# Designing a minibinder against a Deinococcus DUF7662 protein

This site on a DUF7662 domain-containing protein from Deinococcus posed a mixed chemical problem. It presented a strand edge with backbone groups to satisfy, a hydrophobic patch beside it, and a region where aromatic rings and prolines lay among arginines.

Target sequence: MLLLDMKKTSIRISDGEQEFSYLVSSEVAGMLIRQLNDAVFPSPISGEEASRKFDFNQIRPRYRELARHLYGREEETFCMTFSQIEDIIGKSLPASARKYNAWWANTRSHPYSAAWLDIGRRTCELDLGEETVVFQKK

Starting binder, 63 residues: SYFDPAYTETVDLQLEDDDGNPIYVEITYPKGLSKREVEMLQNLGFFLAEQFIRWLARRRAAQ

Here is the predicted structure of the unmutated complex.
């Protein structure tokens, strides 16, 4: 009844016109996930300039205004509602942001997480029921 | 393949591309995974979807 070594995992990704499909063994899927979770982006590039400005062009366009907002906050820790985040970006969050803890994970395997990770924060205290998330300085 | 409904479950994820169009992910996997294992598959799904979104953006920019 546990994960069977011969079972397969299918992943299909589509925008309605284009589709990518993957069929992987559960063993291969587990290996890929571990490698992605073990990927570490060194945050700091030490000693480059006396005055560094963050380059927001590296942030996915949809989330740049969120990154700008978070970068400008002075608090060590603060809570935001999902609605406040949507007001800042001017667009709705993906449905998965309201459904899955994993969407908010502090992992660089999610390139959009750069919007908080690369500006020096991490999510914590996620509450999907109240639709709130806390951003804290690393 | 191994996708007999008696032995599998499906998770549907959704993201949006930079233009706001929905990006759908369907993950079908064997029953009996732990909550942690299912979350790991969700993480993989989100990663692949972001690569798909970046691929779409590059393709549009090249036109």

All structures and binding changes described here were computed rather than measured. The binder's second strand paired with target Ser10, Arg12 and Ser14, its helix reached from target Phe20 to His110, and its first strand ran past target Arg62, Ser96 and Tyr100. Each round edited the best design so far, and edits were carried forward only where stated.

## Round 1: Leu13Ile

Leu13, in the binder's first strand, rested against target Tyr100. With isoleucine there, predicted affinity fell. The new side chain only grazed target Ser96 and Tyr100, suggesting that branching nearer the backbone made the ring harder to reach.

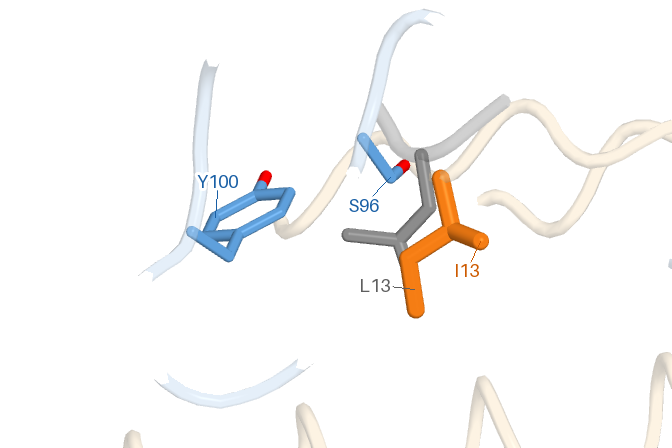
Leu13Ile beside target Ser96 and Tyr100, with the old side chain gray, the new one orange and target residues blue. In every panel, a dashed line is a polar contact in that particular model; some don't hold up in repeat predictions, and the text doesn't count them.

## Round 2: Leu15Ile, Asp18Tyr, Gln42Val

In the binder, first-strand Leu15 touched target Pro94, loop residue Asp18 formed a salt bridge with target Arg60, and helical Gln42 met target Tyr100. The variant ranked lower. Ile15 had no stable partner, Tyr18 lay against the arginine without a charge pair, and Val42 kept the tyrosine contact. Either of the first two changes could explain the decline.

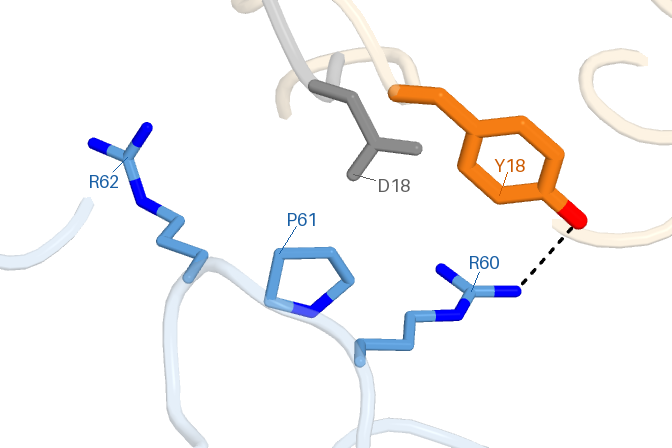
Asp18Tyr with target Arg60, Pro61 and Arg62.

## Round 3: Ile23Leu

Ile23, in the binder's second strand, contacted target Asp15. The leucine variant was predicted to bind far more weakly and could not be placed reliably on the target. Isoleucine's stronger preference for strands may have mattered in this particular sequence background, but the contacts offered no explanation.

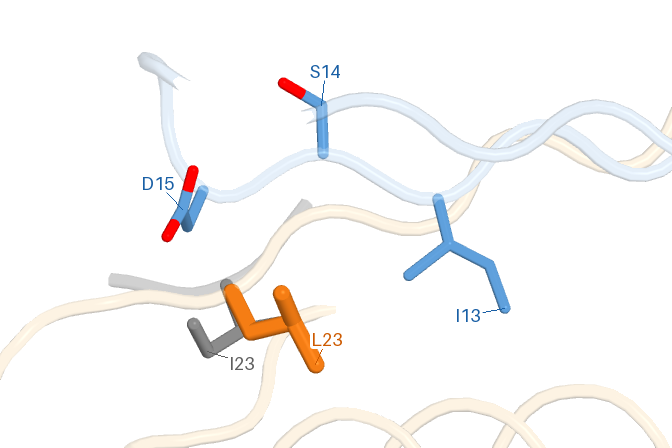
Ile23Leu near target Ile13, Ser14 and Asp15.

## Round 4: Asp12Trp, Tyr29Gln, Glu37Leu, Gln42Tyr

On the binder's strands, Asp12 made a backbone hydrogen bond to target Tyr100, and Tyr29 brushed target Lys8 and Thr9. On its helix, Glu37 had no regular partner and Gln42 met target Tyr100. Together, the edits left predicted affinity about the same.

Gln29 settled against target Thr9, Leu37 reached target Ser26 and Tyr42 stayed on target Tyr100, while Trp12 lost the hydrogen bond. Gains and losses may have cancelled.

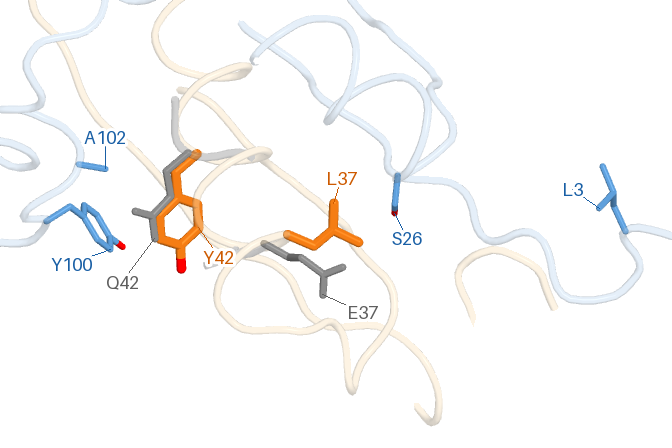
Gln42Tyr and Glu37Leu with target Leu3, Ser26, Tyr100 and Ala102.

## Round 5: Gln14Glu

The binder's first-strand Gln14 touched target Ala95 and hydrogen-bonded through its backbone to target Ser96. The ranking was essentially unchanged. Glutamate kept these contacts, probably because it is similar in shape and the bonds did not need the side-chain amide.

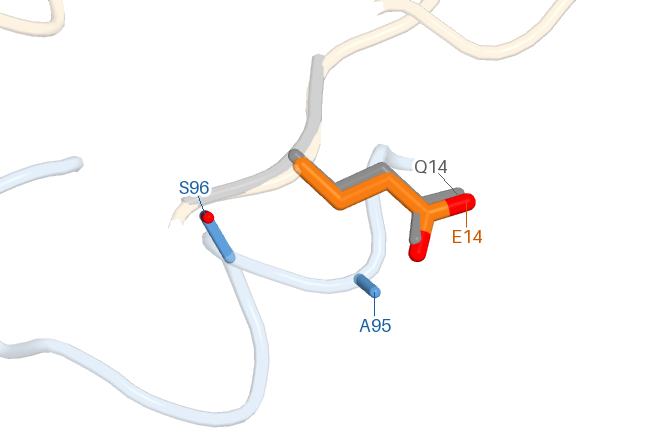
Gln14Glu beside target Ala95 and Ser96.

## Round 6: Leu33Met

Leu33 sat in a binder loop without lasting contact with the target. Methionine performed about equally in silico. It only skimmed target Ser26, apparently too lightly to matter.

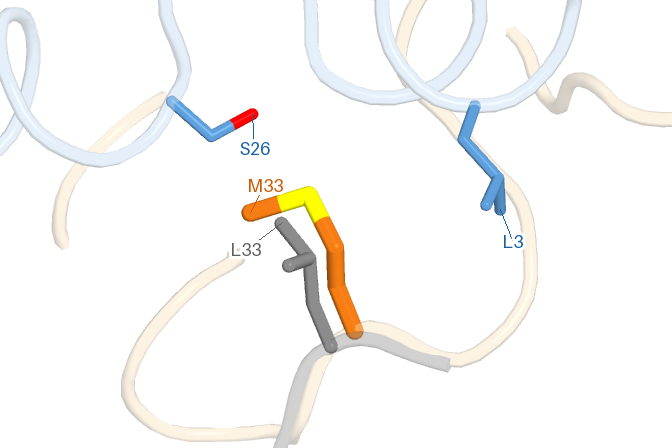
Leu33Met with target Leu3 and Ser26.

## Round 7: Val11Tyr, Asp17Tyr, Pro30Ser, Leu41Met

Along the binder's strands, Val11 met target Tyr100, Asp17 grazed target Arg60 and Arg62, and Pro30 lay against target Lys7 and Lys8. Its helical Leu41 touched target Thr9 and Ile33. Predicted affinity fell sharply, leaving no trustworthy arrangement of the complex. The added tyrosines may have crowded the interface, but no edit could be singled out.

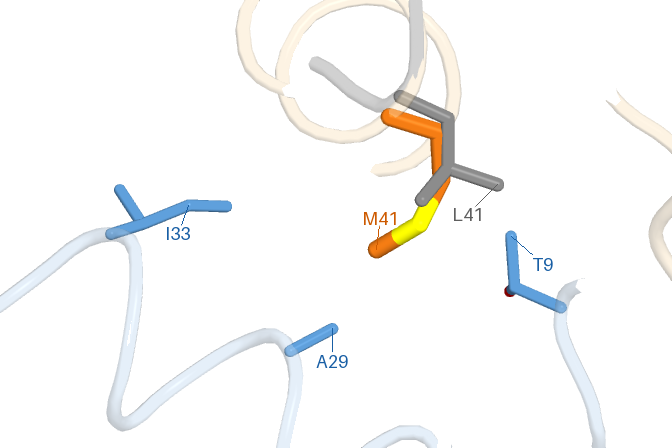
Leu41Met with target Thr9, Ala29 and Ile33.

## Round 8: Ile27His, Phe46Leu, Ala49Ile

The binder's second-strand Ile27 covered target Ile11. In its helix, Phe46 nestled among target Ser96, Ala102, Trp103 and His110, and Ala49 just reached target Ile13. The variant ranked far lower, and its placement was uncertain. A polar ring in a hydrophobic contact, a lost aromatic ring and extra bulk at position 49 were all plausible causes.

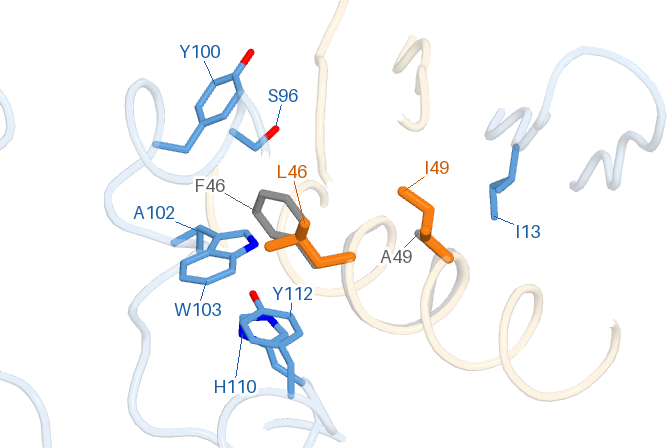
Phe46Leu and Ala49Ile, with the variant laid onto the earlier design's pose, near target Ile13, Ser96, Trp103 and His110.

## Round 9: Pro22Asn, Pro30Tyr, Gln42Ile

In the binder's second strand, Pro22 brushed target Ser14 and Asp15, and Pro30 met target Lys7 and Lys8. Its helical Gln42 touched target Tyr100. The variant was predicted to bind more tightly, and all three edits were carried forward.

Asn22 remained peripheral, Tyr30 lay along target Lys7, and Ile42 rested on target Tyr100. Removing prolines may have eased strand pairing, and isoleucine may have suited the aromatic ring, though neither effect was isolated.

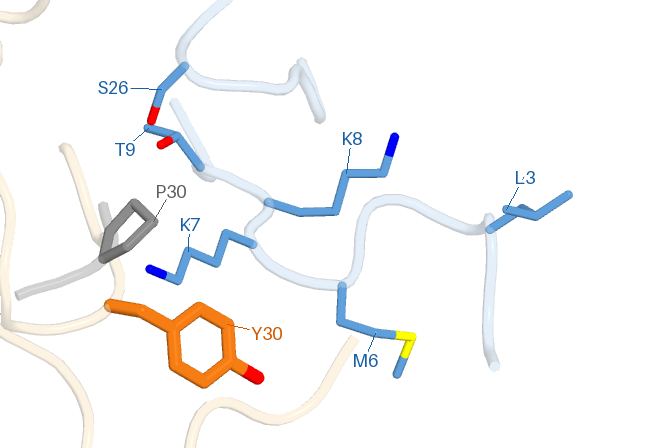
Pro30Tyr among target residues including Lys7, Lys8 and Thr9.

## Round 10: Asn22His

The binder's new Asn22 made only glancing contact with target Ser14 and Asp15. Histidine outperformed it in silico and was kept. Its own contacts were just as faint and did not explain the gain. Elsewhere, binder Glu16 reached target Pro94 but lost its salt bridge with target Arg62, so the effect may have been indirect.

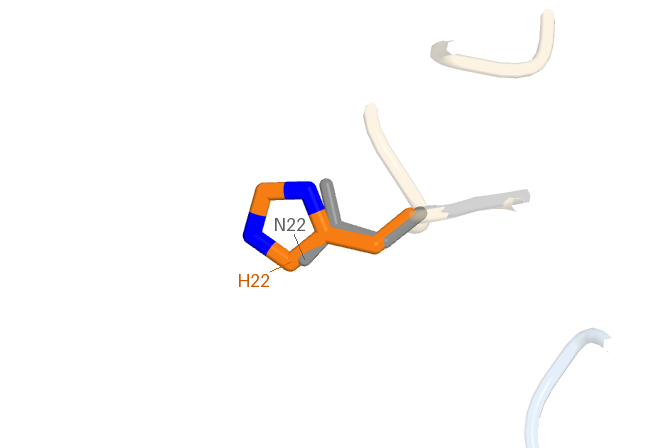
Asn22His, with no target residue close enough to be drawn.

## Round 11: Ile23Leu, Phe46Tyr, Phe47Ile, Glu50Asn

The binder's strand residue Ile23 still touched target Asp15. Along its helix, Phe46 sat by target Trp103 and His110, Phe47 met target Leu36 and Ser109, and Glu50 formed a salt bridge with target Arg60. Predicted affinity rose, making this the best design so far.

Tyr46 kept those aromatic neighbours and added a hydrogen bond to target Ser96. Ile47 fitted against target Ile33 and Leu36, while Asn50 hydrogen-bonded to target Arg60 and the backbone of target Ser109. The hydroxyl and amide plausibly satisfied polar groups around the hydrophobic contacts, although credit could not be divided. Leu23 kept its contact with target Asp15, so an edit that had been costly alone in round 3 was tolerated in this altered background.

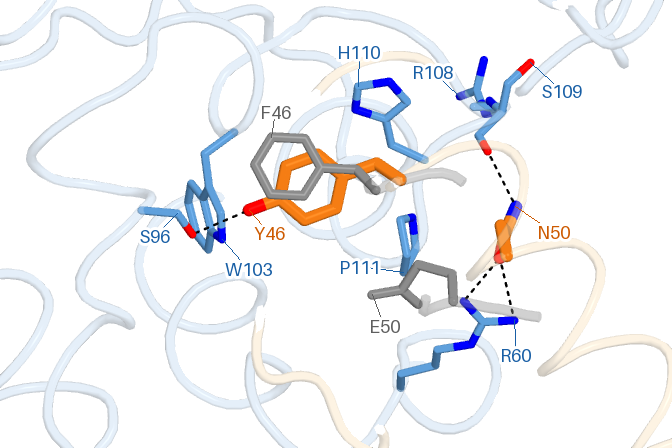
Phe46Tyr and Glu50Asn with target Arg60, Ser96, Trp103, Ser109 and His110.

## Round 12: Ser1Arg

Ser1, at the binder's amino terminus, had no persistent target partner. With arginine, the design ranked far lower. Arg1 found no partner either, while binder Tyr46 lost its hydrogen bond to target Ser96 and binder Ile53 left target Pro111. Nothing local explained so large a drop.

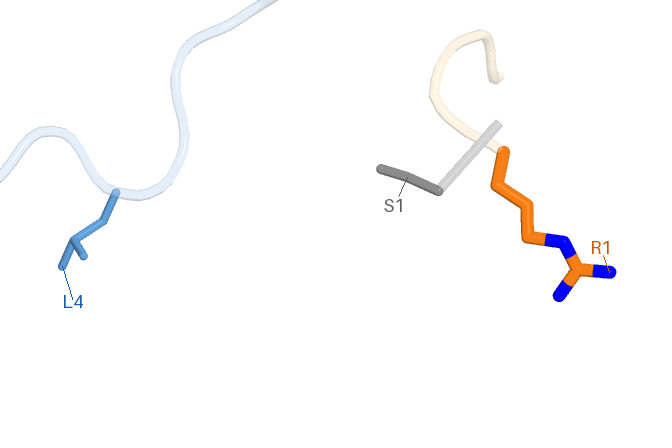
Ser1Arg near target Leu4.

## Round 13: Leu13Lys, Tyr29Arg, Ala49Val, Asn50Lys

On the binder's strands, Leu13 grazed target Ser96 and Tyr29 rested on target Thr9. On its helix, Ala49 brushed target Ile13 and Asn50 bonded to target Arg60 and Ser109. The variant underperformed by a wide margin in silico, with no dependable binding geometry. Added positive charge, especially near target Arg60, may have been repulsive, and valine may have crowded position 49.

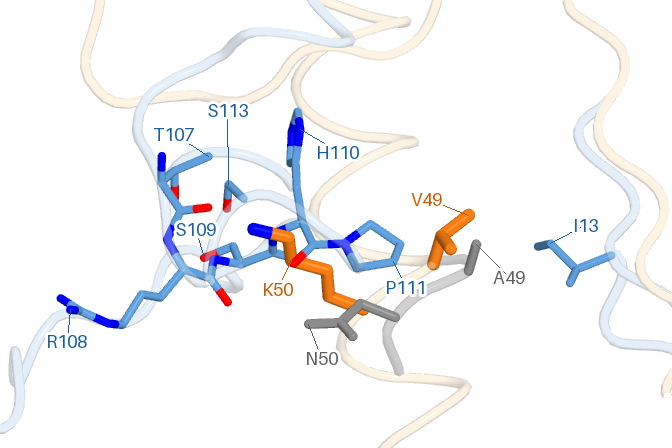
Asn50Lys and Ala49Val, with the variant laid onto the earlier design's pose, near target Ile13, Arg108, Ser109 and His110.

## Round 14: Ser1Ala

The binder's terminal Ser1, free of stable target contacts, became alanine. Predicted affinity held about level. Ala1 lightly touched target Leu23, and the serine hydroxyl appeared dispensable.

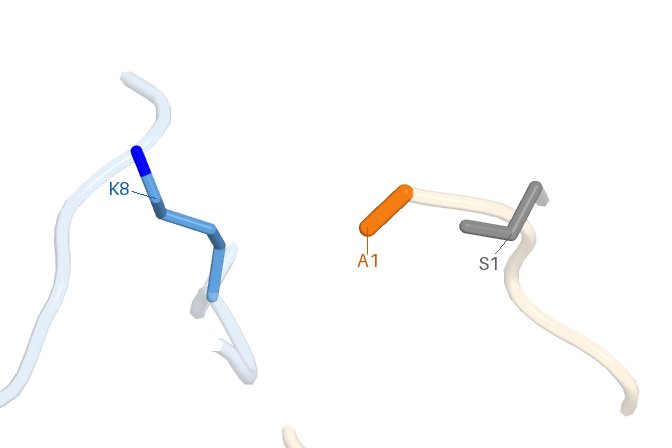
Ser1Ala near target Lys8, with the old binder laid onto the new pose.

## Round 15: Met40Phe

Met40, in the binder's helix, leaned on target Ile33. Phenylalanine sent predicted affinity steeply down, and the complex could not be modelled with confidence. A rigid ring may not have fitted where flexible methionine could adapt to the target helix.

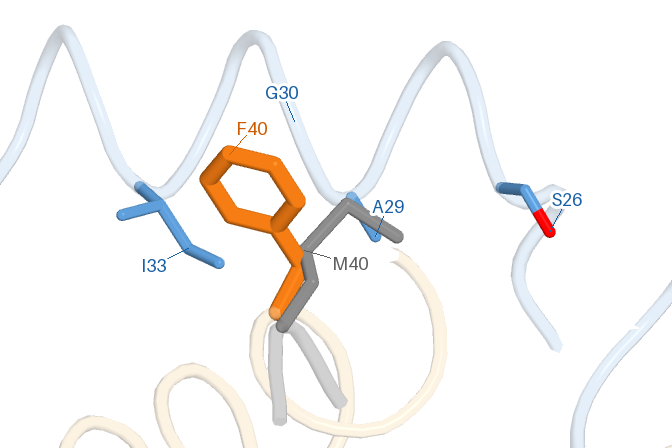
Met40Phe with target Ser26, Ala29, Gly30 and Ile33.

## Round 16: Leu13Ile, Leu44Met, Leu48Tyr

The binder's first-strand Leu13 skimmed target Ser96. In its helix, Leu44 sat among target Ile11, Ala29, Leu32 and Ile33, and Leu48 met target Ile11 and Tyr22. The variant was predicted to bind far more weakly, with its position unresolved. Longer or bulkier side chains may have disrupted the hydrophobic patch, though Leu13Ile had also ranked lower alone.

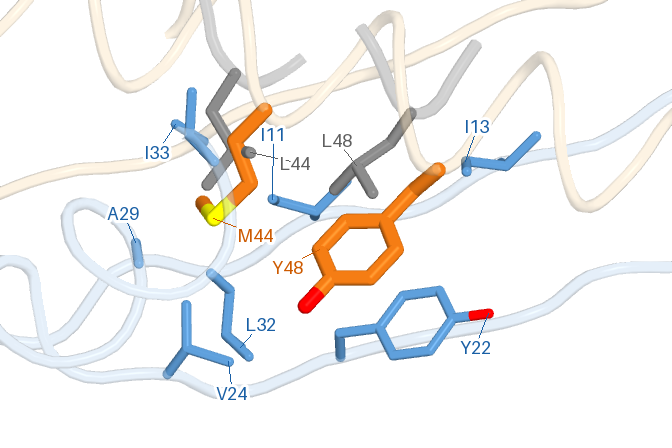
Leu44Met and Leu48Tyr with target Ile11, Tyr22, Ala29, Leu32 and Ile33.

## The final design and what the target wants

The overall best design came from round 11 and ranked far higher than the start. It carried Pro22His, Ile23Leu, Pro30Tyr, Gln42Ile, Phe46Tyr, Phe47Ile and Glu50Asn.

Final sequence: SYFDPAYTETVDLQLEDDDGNHLYVEITYYKGLSKREVEMLINLGYILANQFIRWLARRRAAQ

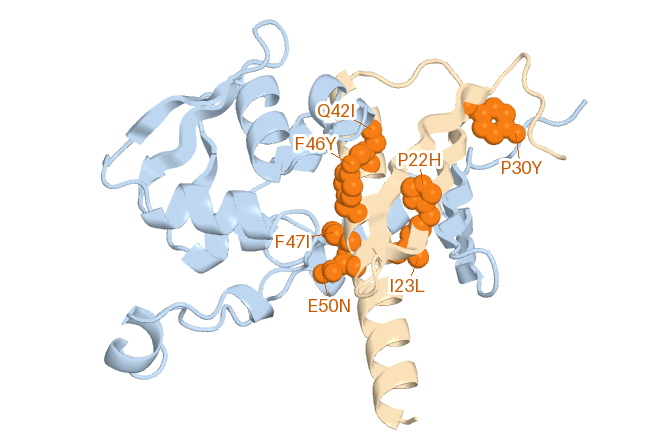
The final complex, with the target pale blue, the binder pale orange and side chains that differ from the start as orange spheres.

The predictions favored a binder strand whose Tyr24, Glu26 and Thr28 paired with the target's backbone, with branched hydrophobic Val25 and Ile27 covering target Ile13 and Ile11. Alongside it, they favored aliphatic binder side chains at 40, 44, 47 and 48 on the patch around target Ile11 and Ile33. The binder's aromatic Phe52 and Trp55 covered target Phe20, although neither was varied.

Across the rest of the site, the favored binder placed hydrophobic residues at 11 and 42 against target Tyr100, a hydrogen-bonding aromatic at 46, and a small amide at 50. Its acidic Glu16 and Asp18 paired with target Arg62 and Arg60, respectively.

The predictions disfavored phenylalanine at binder position 40, isoleucine at 13 and, for unclear reasons, arginine at 1. Combined edits also argued, less directly, against extra bulk at 48 and 49, a polar residue at 27, lysine at 50 and losing the acid at 18. Leucine at 23 fared very differently in two backgrounds, so these preferences may shift as the rest of the binder changes.